# A nanobody against a PepSY domain

The target was a PepSY domain-containing protein from Methylobacterium, and the sequence used may represent just one domain of it.

Target sequence: MTPRETGQIPPTALADGRVGADWMPAAEIRQRLLDTGYTSVTELKPDDGLWDGKGIKNGMEVRFHVDPRTGAMLSERADD

Starting nanobody (VHH): QVQLVETGGGSVQAGDSLTLSCAASERLSGIARLGWYRQVPGKEREPVAALGLVIGKANYADSVEGRFTISRDNAKNTMYLRMSSLKPEDTAVYYCAAKRISSFSKDYDYWGQGTQVTVSS

Residues are numbered sequentially along each chain, not by an antibody scheme. The target's site combined strand residues, including L50, R63 to H65, L74, S75 and R77, with loops carrying L14, D16, R18, D48, G49, P68 and R69. All structures and binding outcomes here were computed, and none was measured. Each design was made from, and compared with, the best one so far, called the template.

## CDR1 and the tip of CDR3

Consider R33L/V54Y/S103N/F104L, which greatly worsened predicted binding. In the template, R33 of CDR1 formed a salt bridge with target D48, V54 of CDR2 lay against target L50, D67 and L74, and F104 of CDR3 rested on target R63 to H65 and R77. The variant could not be placed reliably, so the loss could not be traced to one mutation.

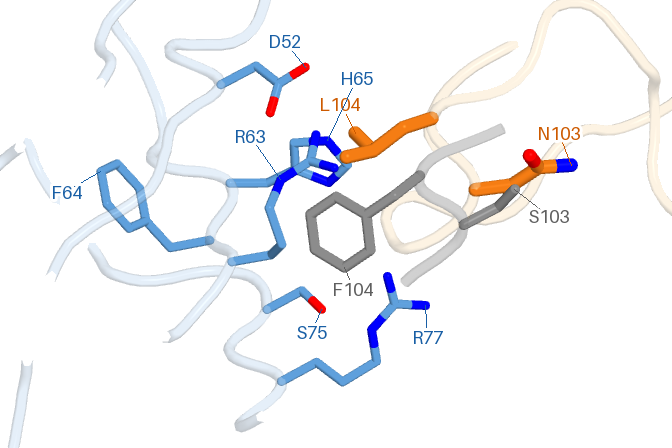
F104L and S103N laid onto the template's pose near target R63, H65 and R77, with old side chains gray, new ones orange and target residues blue. Dashes in these pictures mark polar contacts in a single prediction; the text counts only contacts that most of the models share.

Against the target, the R33W/N59Y/I101H/K106T variant was predicted to perform far worse than the template. It also lacked a dependable pose. Binder N59 and K106 had contributed little contact, whereas I101 had packed against target L74 and R33 had paired with target D48, making those two replacements the likelier causes.

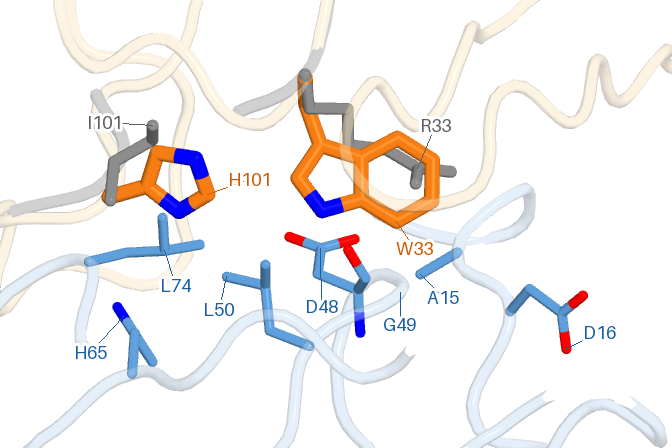
R33W and I101H laid onto the template's pose, with target D48, H65 and L74.

The binder bearing F104Y outperformed the template in the predictions and replaced it. The tyrosine kept the ring's contacts with target R63, F64, H65 and R77 and added hydrogen bonds to target S75, including its backbone. Tyrosine is phenylalanine plus a hydroxyl, so the gain probably came from reaching a polar partner without sacrificing packing.

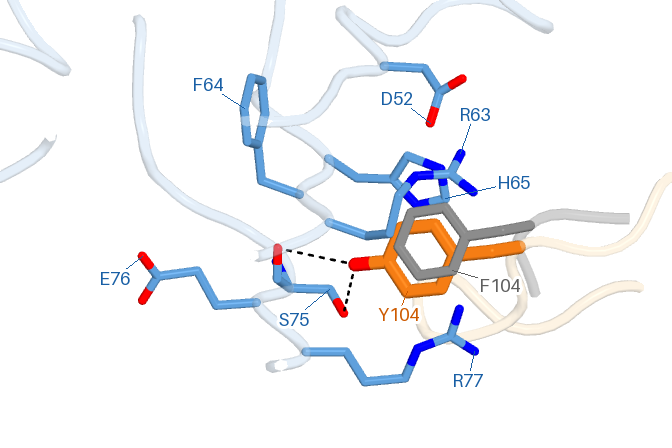
F104Y among target R63, F64, H65, S75 and R77.

Following R33D/S103D/Y104F, the binder was expected to bind far more weakly. No trustworthy pose emerged. Reverting position 104 removed the new hydroxyl, but the charge reversal at 33 was chemically more drastic, since an aspartate would tend to repel the target D48 that arginine had attracted.

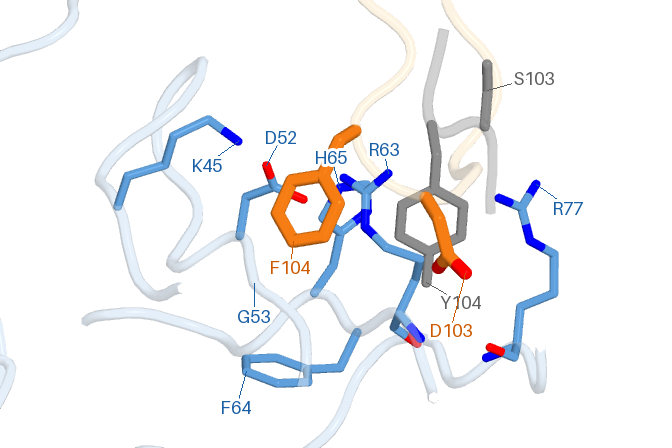
Y104F and S103D laid onto the template's pose, near target D52, R63 and H65.

Consider R33N, which on its own made predicted binding much worse. Binder R33 had both paired with target D48 and hydrogen-bonded to the backbone of target L14, and without it the model found no reliable placement. Asparagine is polar, but presumably lacked the charge and reach needed here.

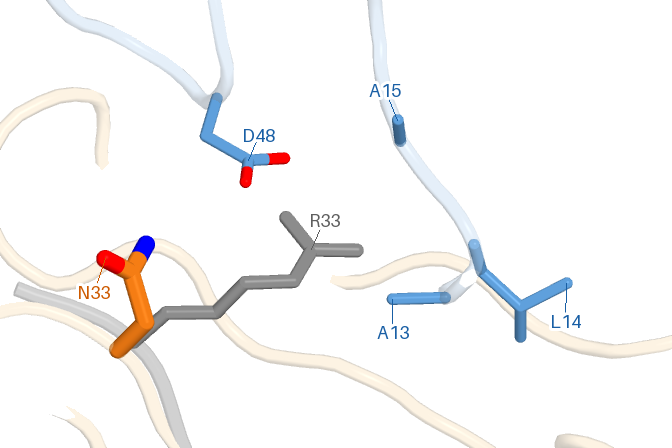
R33N laid onto the template's pose, beside target L14 and D48.

## CDR2 and the neighbouring loops

Against the target, the G52L/K57R/Y104F variant performed better in the model and became the template. In CDR2, G52 had made no steady contact, whereas leucine packed against target D16 and D48. R57 kept the salt bridge to target D16, despite lying near the like-charged target R18, and binder N59 gained hydrogen bonds to both. F104 still touched target S75 but no longer hydrogen-bonded to it. Filling the space at 52 plausibly helped offset that loss, although no design isolated this mutation.

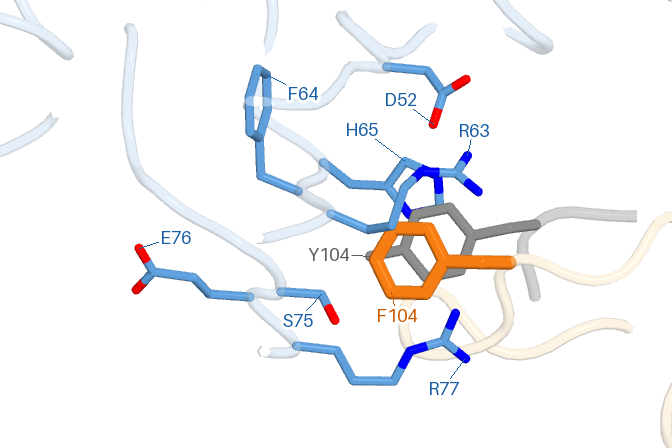
Y104F with target R63, H65, S75 and R77.

The binder bearing S103D was predicted to perform like the template, which was retained. Serine and aspartate alike only grazed target H65. Despite small contact changes elsewhere, this CDR3 position seemed to tolerate a negative charge, suggesting that S103D had not driven the loss in R33D/S103D/Y104F.

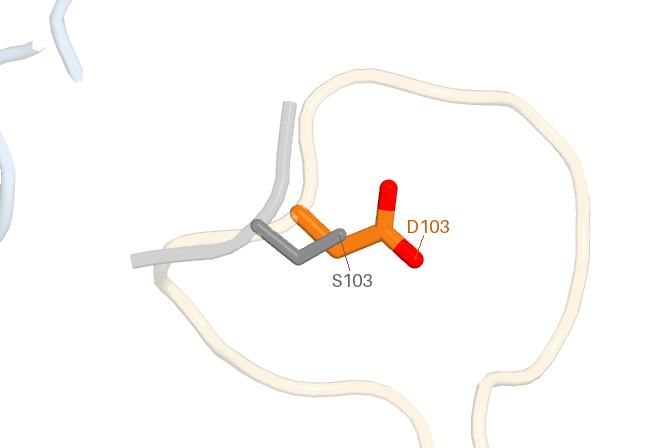
S103D, with no target residue close enough to be drawn.

Following I55L/R57K/I101F/F104Y, modelled binding was far weaker. There was no reliable pose to interpret. K57 and Y104 had both served in an earlier template, so suspicion fell on replacing the isoleucines, I55 against target G49, P68 and R69, and I101 against target L74. Leucine and phenylalanine preserve hydrophobicity but change shape.

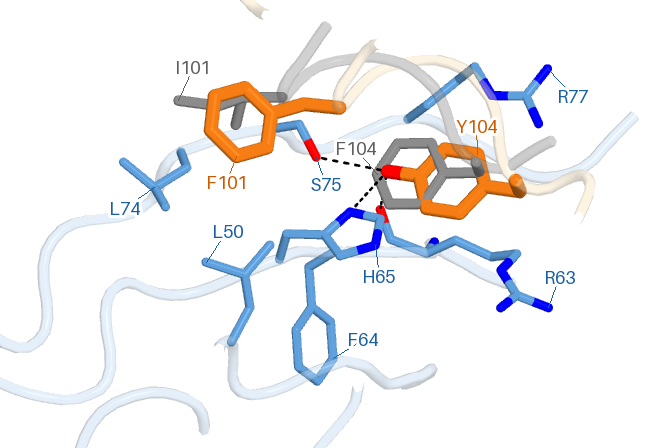
F104Y and I101F near target R63, H65, L74 and R77.

Consider R33M/V54A/I55A, which sharply reduced predicted binding. Methionine touched target T12 and A15 but offered no charge for target D48. The alanines gave up packing against target L50, L74, P68 and R69, and binder L52 lost target D16 and D48. New contacts, including a backbone hydrogen bond from A54 to target R69, apparently could not replace a salt bridge and so much nonpolar surface.

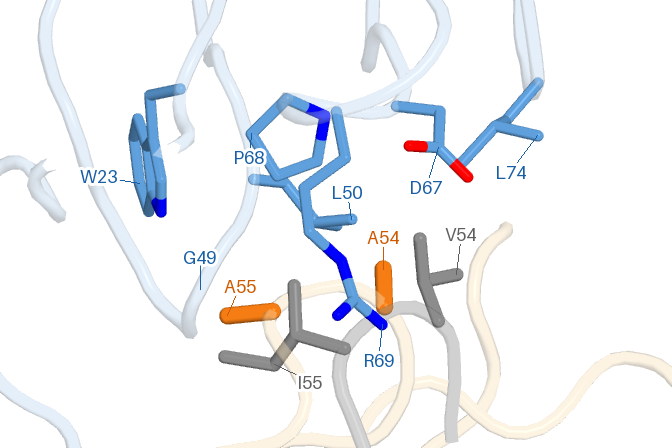
I55A and V54A with target W23, G49, L50, R69 and L74.

Against the target, the I55M variant was predicted to perform worse than the template. Methionine kept target G49 and reached target W23, but lost the packing against target P68 and R69 and the backbone hydrogen bond to the latter. Isoleucine, branched close to the backbone, may have seated this loop better than a long, flexible chain could.

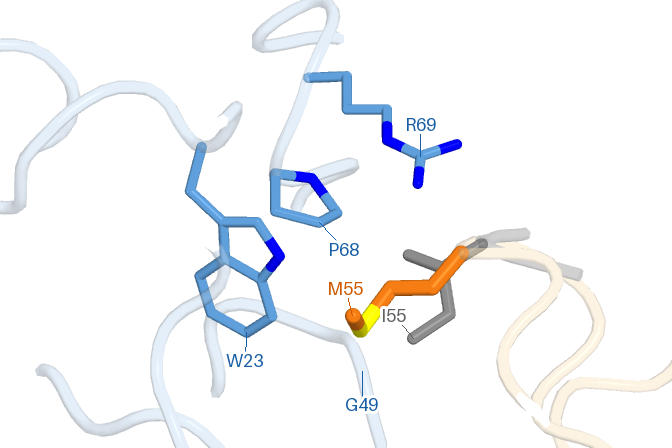
I55M among target W23, G49, P68 and R69.

The binder bearing R33Y underperformed the template in the model. Its ring still lay against target D48, but the salt bridge and the hydrogen bond to target L14 were gone. Touching the aspartate seemed a poor substitute for pairing with its charge.

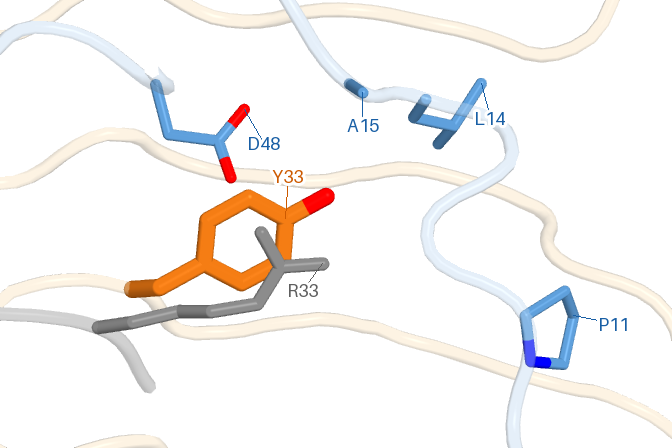
R33Y beside target P11, L14, A15 and D48.

Following L52R/V54M/S103M/F104E, the binder was expected to bind much more weakly. Three packing residues had changed at once, two of them to charged ones, and no credible pose remained. Glutamate at 104 might look suited to target R63 and R77, but it discarded the broad ring that had rested on them. The individual effects could not be separated.

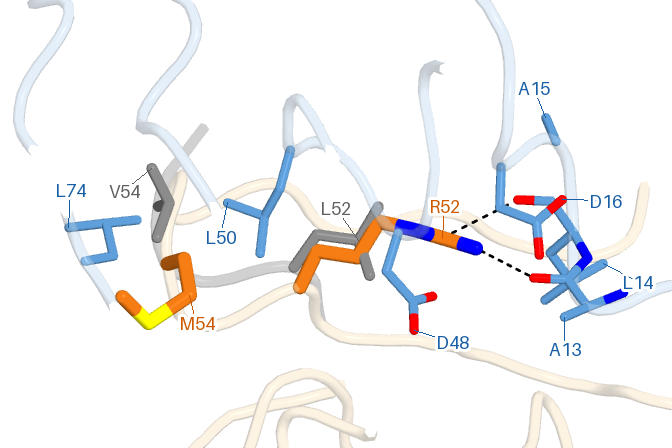
L52R and V54M near target D16, D48, L50 and L74.

Consider R33N/I55L/R57Y/S103T, which left predicted binding far worse. The pose shifted, with N33 only brushing target D48 and Y57 making no steady contact, so salt bridges to target D48 and D16 both disappeared. L55 retained the isoleucine's contacts and T103 stayed peripheral. The lost charges were the likeliest explanation, particularly as R33N had been damaging alone.

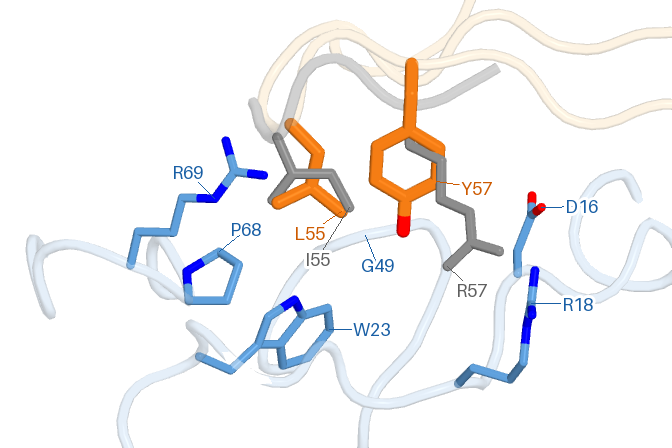
I55L and R57Y with target D16, R18, W23, P68 and R69.

## The rim of the interface

Against the target, the A32V/L34I/D107E/Y108I variant was predicted to perform better, and all four mutations entered the template. In CDR1, A32 had scarcely reached target L50, whereas valine packed against both it and target D48. The other three positions made no steady target contact before or after, so valine's extra bulk was the most visible explanation, though indirect effects remained possible. Binder R33 lost its hydrogen bond to target L14 and its packing against target D48 but kept the salt bridge, suggesting that charge was its main contribution.

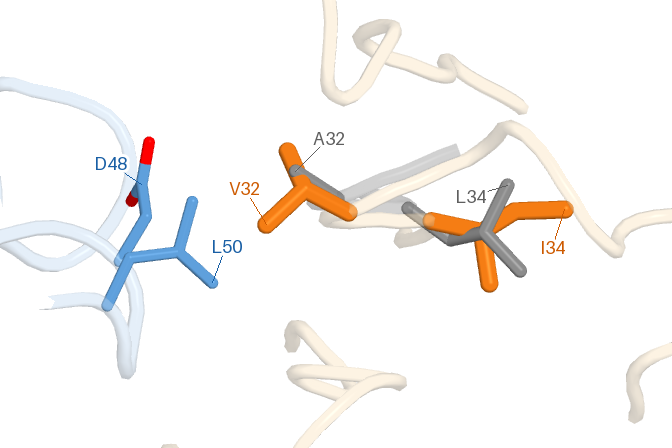
A32V and L34I with target D48 and L50.

The binder bearing S29L/G56D/R57K performed like the template in the predictions and was not carried forward. Positions 29 and 56 had no lasting contact with the target. Lysine at 57 kept the salt bridge to target D16 while shedding both the packing and the like-charge proximity with target R18. Either basic residue appeared adequate.

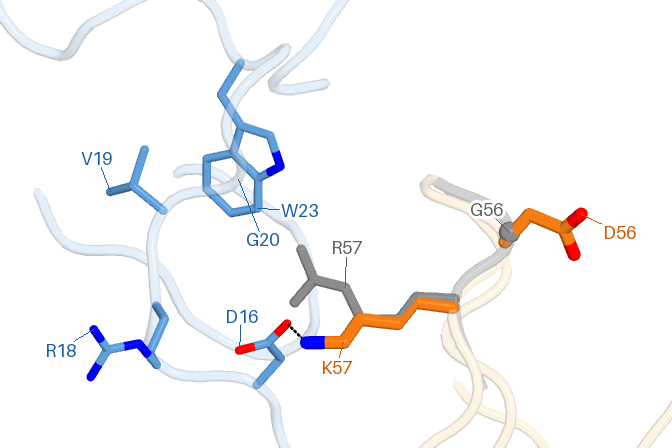
R57K and G56D near target D16, R18 and W23.

Following G56D alone, the binder was expected to bind about as strongly as before, and the template stood. Neither glycine nor aspartate engaged the target, which fitted a tolerant position even though both its neighbours in CDR2 made contacts.

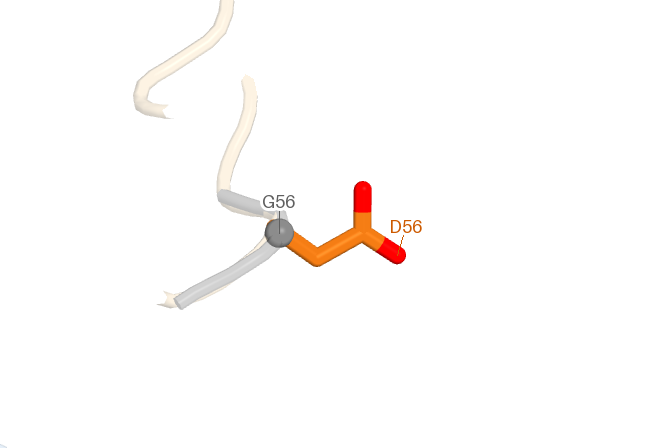
G56D, with no target residue near enough to be shown.

## The strand face and adjoining loops

Consider I101Y, which worsened predicted binding. Tyrosine kept the packing against target L74 and the backbone hydrogen bond to target H65, and added one to target S75. However, binder V54 lost its own contact with target L74. The larger ring may have crowded a shared patch, costing more than the extra hydrogen bond returned.

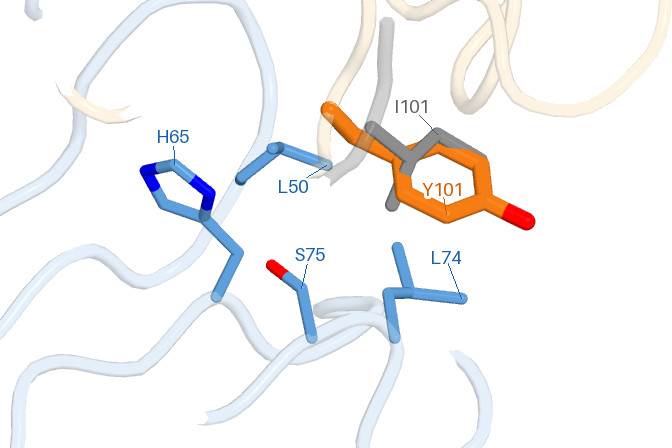
I101Y among target L50, H65, L74 and S75.

Against the target, the A50P/L52F/S103N variant fared worse than the template in the model. The pose shifted, and F52 exchanged target D16 for target G49. Binder V32 lost target D48, and framework P47 lost target A13 and L14, while N103 remained marginal. Either the bulky ring or proline's constraint on the backbone could have caused the displacement.

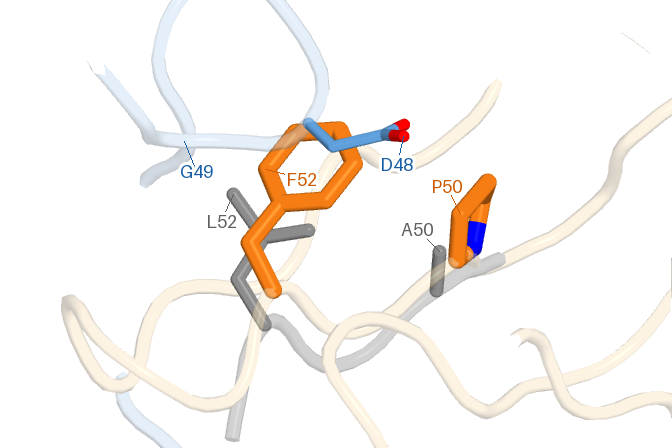
L52F and A50P near target D48 and G49, with the old binder laid onto the new pose.

The binder bearing L52I/I55T/F104Y fell far below the template in predicted binding. I52 preserved the leucine's contacts, but the smaller, more polar T55 lost hold of target P68 and R69. Y104 packed against only target R63 and R77, without the hydrogen bonds it had once made, and binder V54 lost target L74. I55T was a plausible cause, although the earlier benefit of F104Y may also have depended on its surroundings.

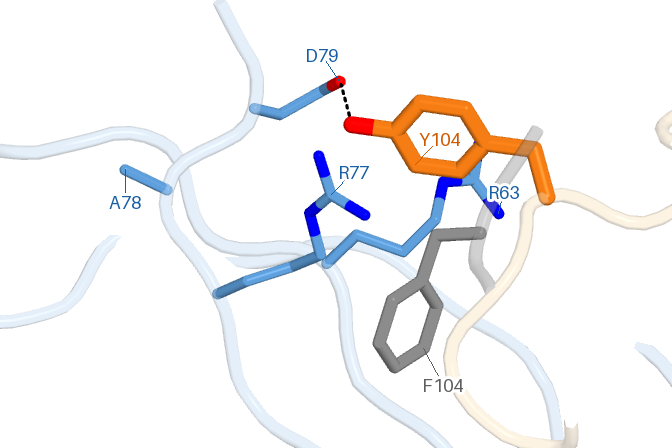
F104Y near target R63 and R77, with the old binder laid onto the new pose.

## The whole interface

The best design was the template established by A32V/L34I/D107E/Y108I, which also carried G52L/K57R. It was predicted to bind far better than the starting nanobody, with a confidently modelled interface.

Final sequence: QVQLVETGGGSVQAGDSLTLSCAASERLSGIVRIGWYRQVPGKEREPVAALLLVIGRANYADSVEGRFTISRDNAKNTMYLRMSSLKPEDTAVYYCAAKRISSFSKEIDYWGQGTQVTVSS

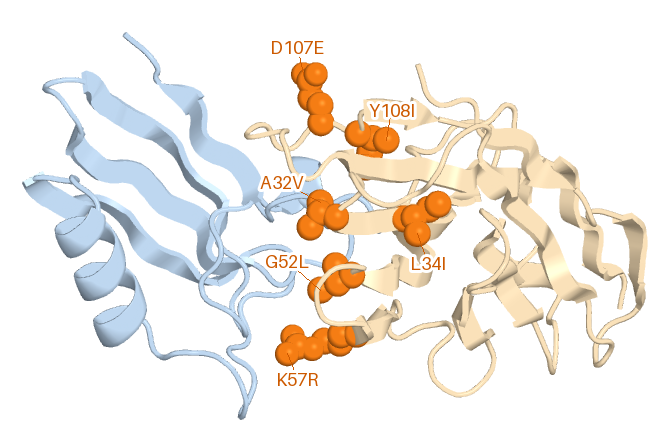
The final complex, with the target pale blue, the binder pale orange and side chains that differ from the start as orange spheres.

The predictions favored positive charges facing the target's acidic loops: binder R33 and K99 at target D48, and arginine or lysine at binder 57 for target D16, supported by hydrogen bonds from binder N59. Around these they favored moderately sized aliphatic side chains, with V32 and L52 beside target D48, V54 and I101 sharing target L74, and I55 against target G49, P68 and R69. Binder position 104 suited an aromatic ring on the target's strands, with tyrosine an advantage in the one setting where it was tried alone.

Binder positions 56 and 103 accepted aspartate without predicted gain or loss. By contrast, every design that replaced R33, I55 or I101 fared worse, including single mutations at each. The predictions therefore favored keeping those three, avoiding bulky rings at 101 and perhaps 52, and adding modest nonpolar bulk where a small residue fell just short of the target.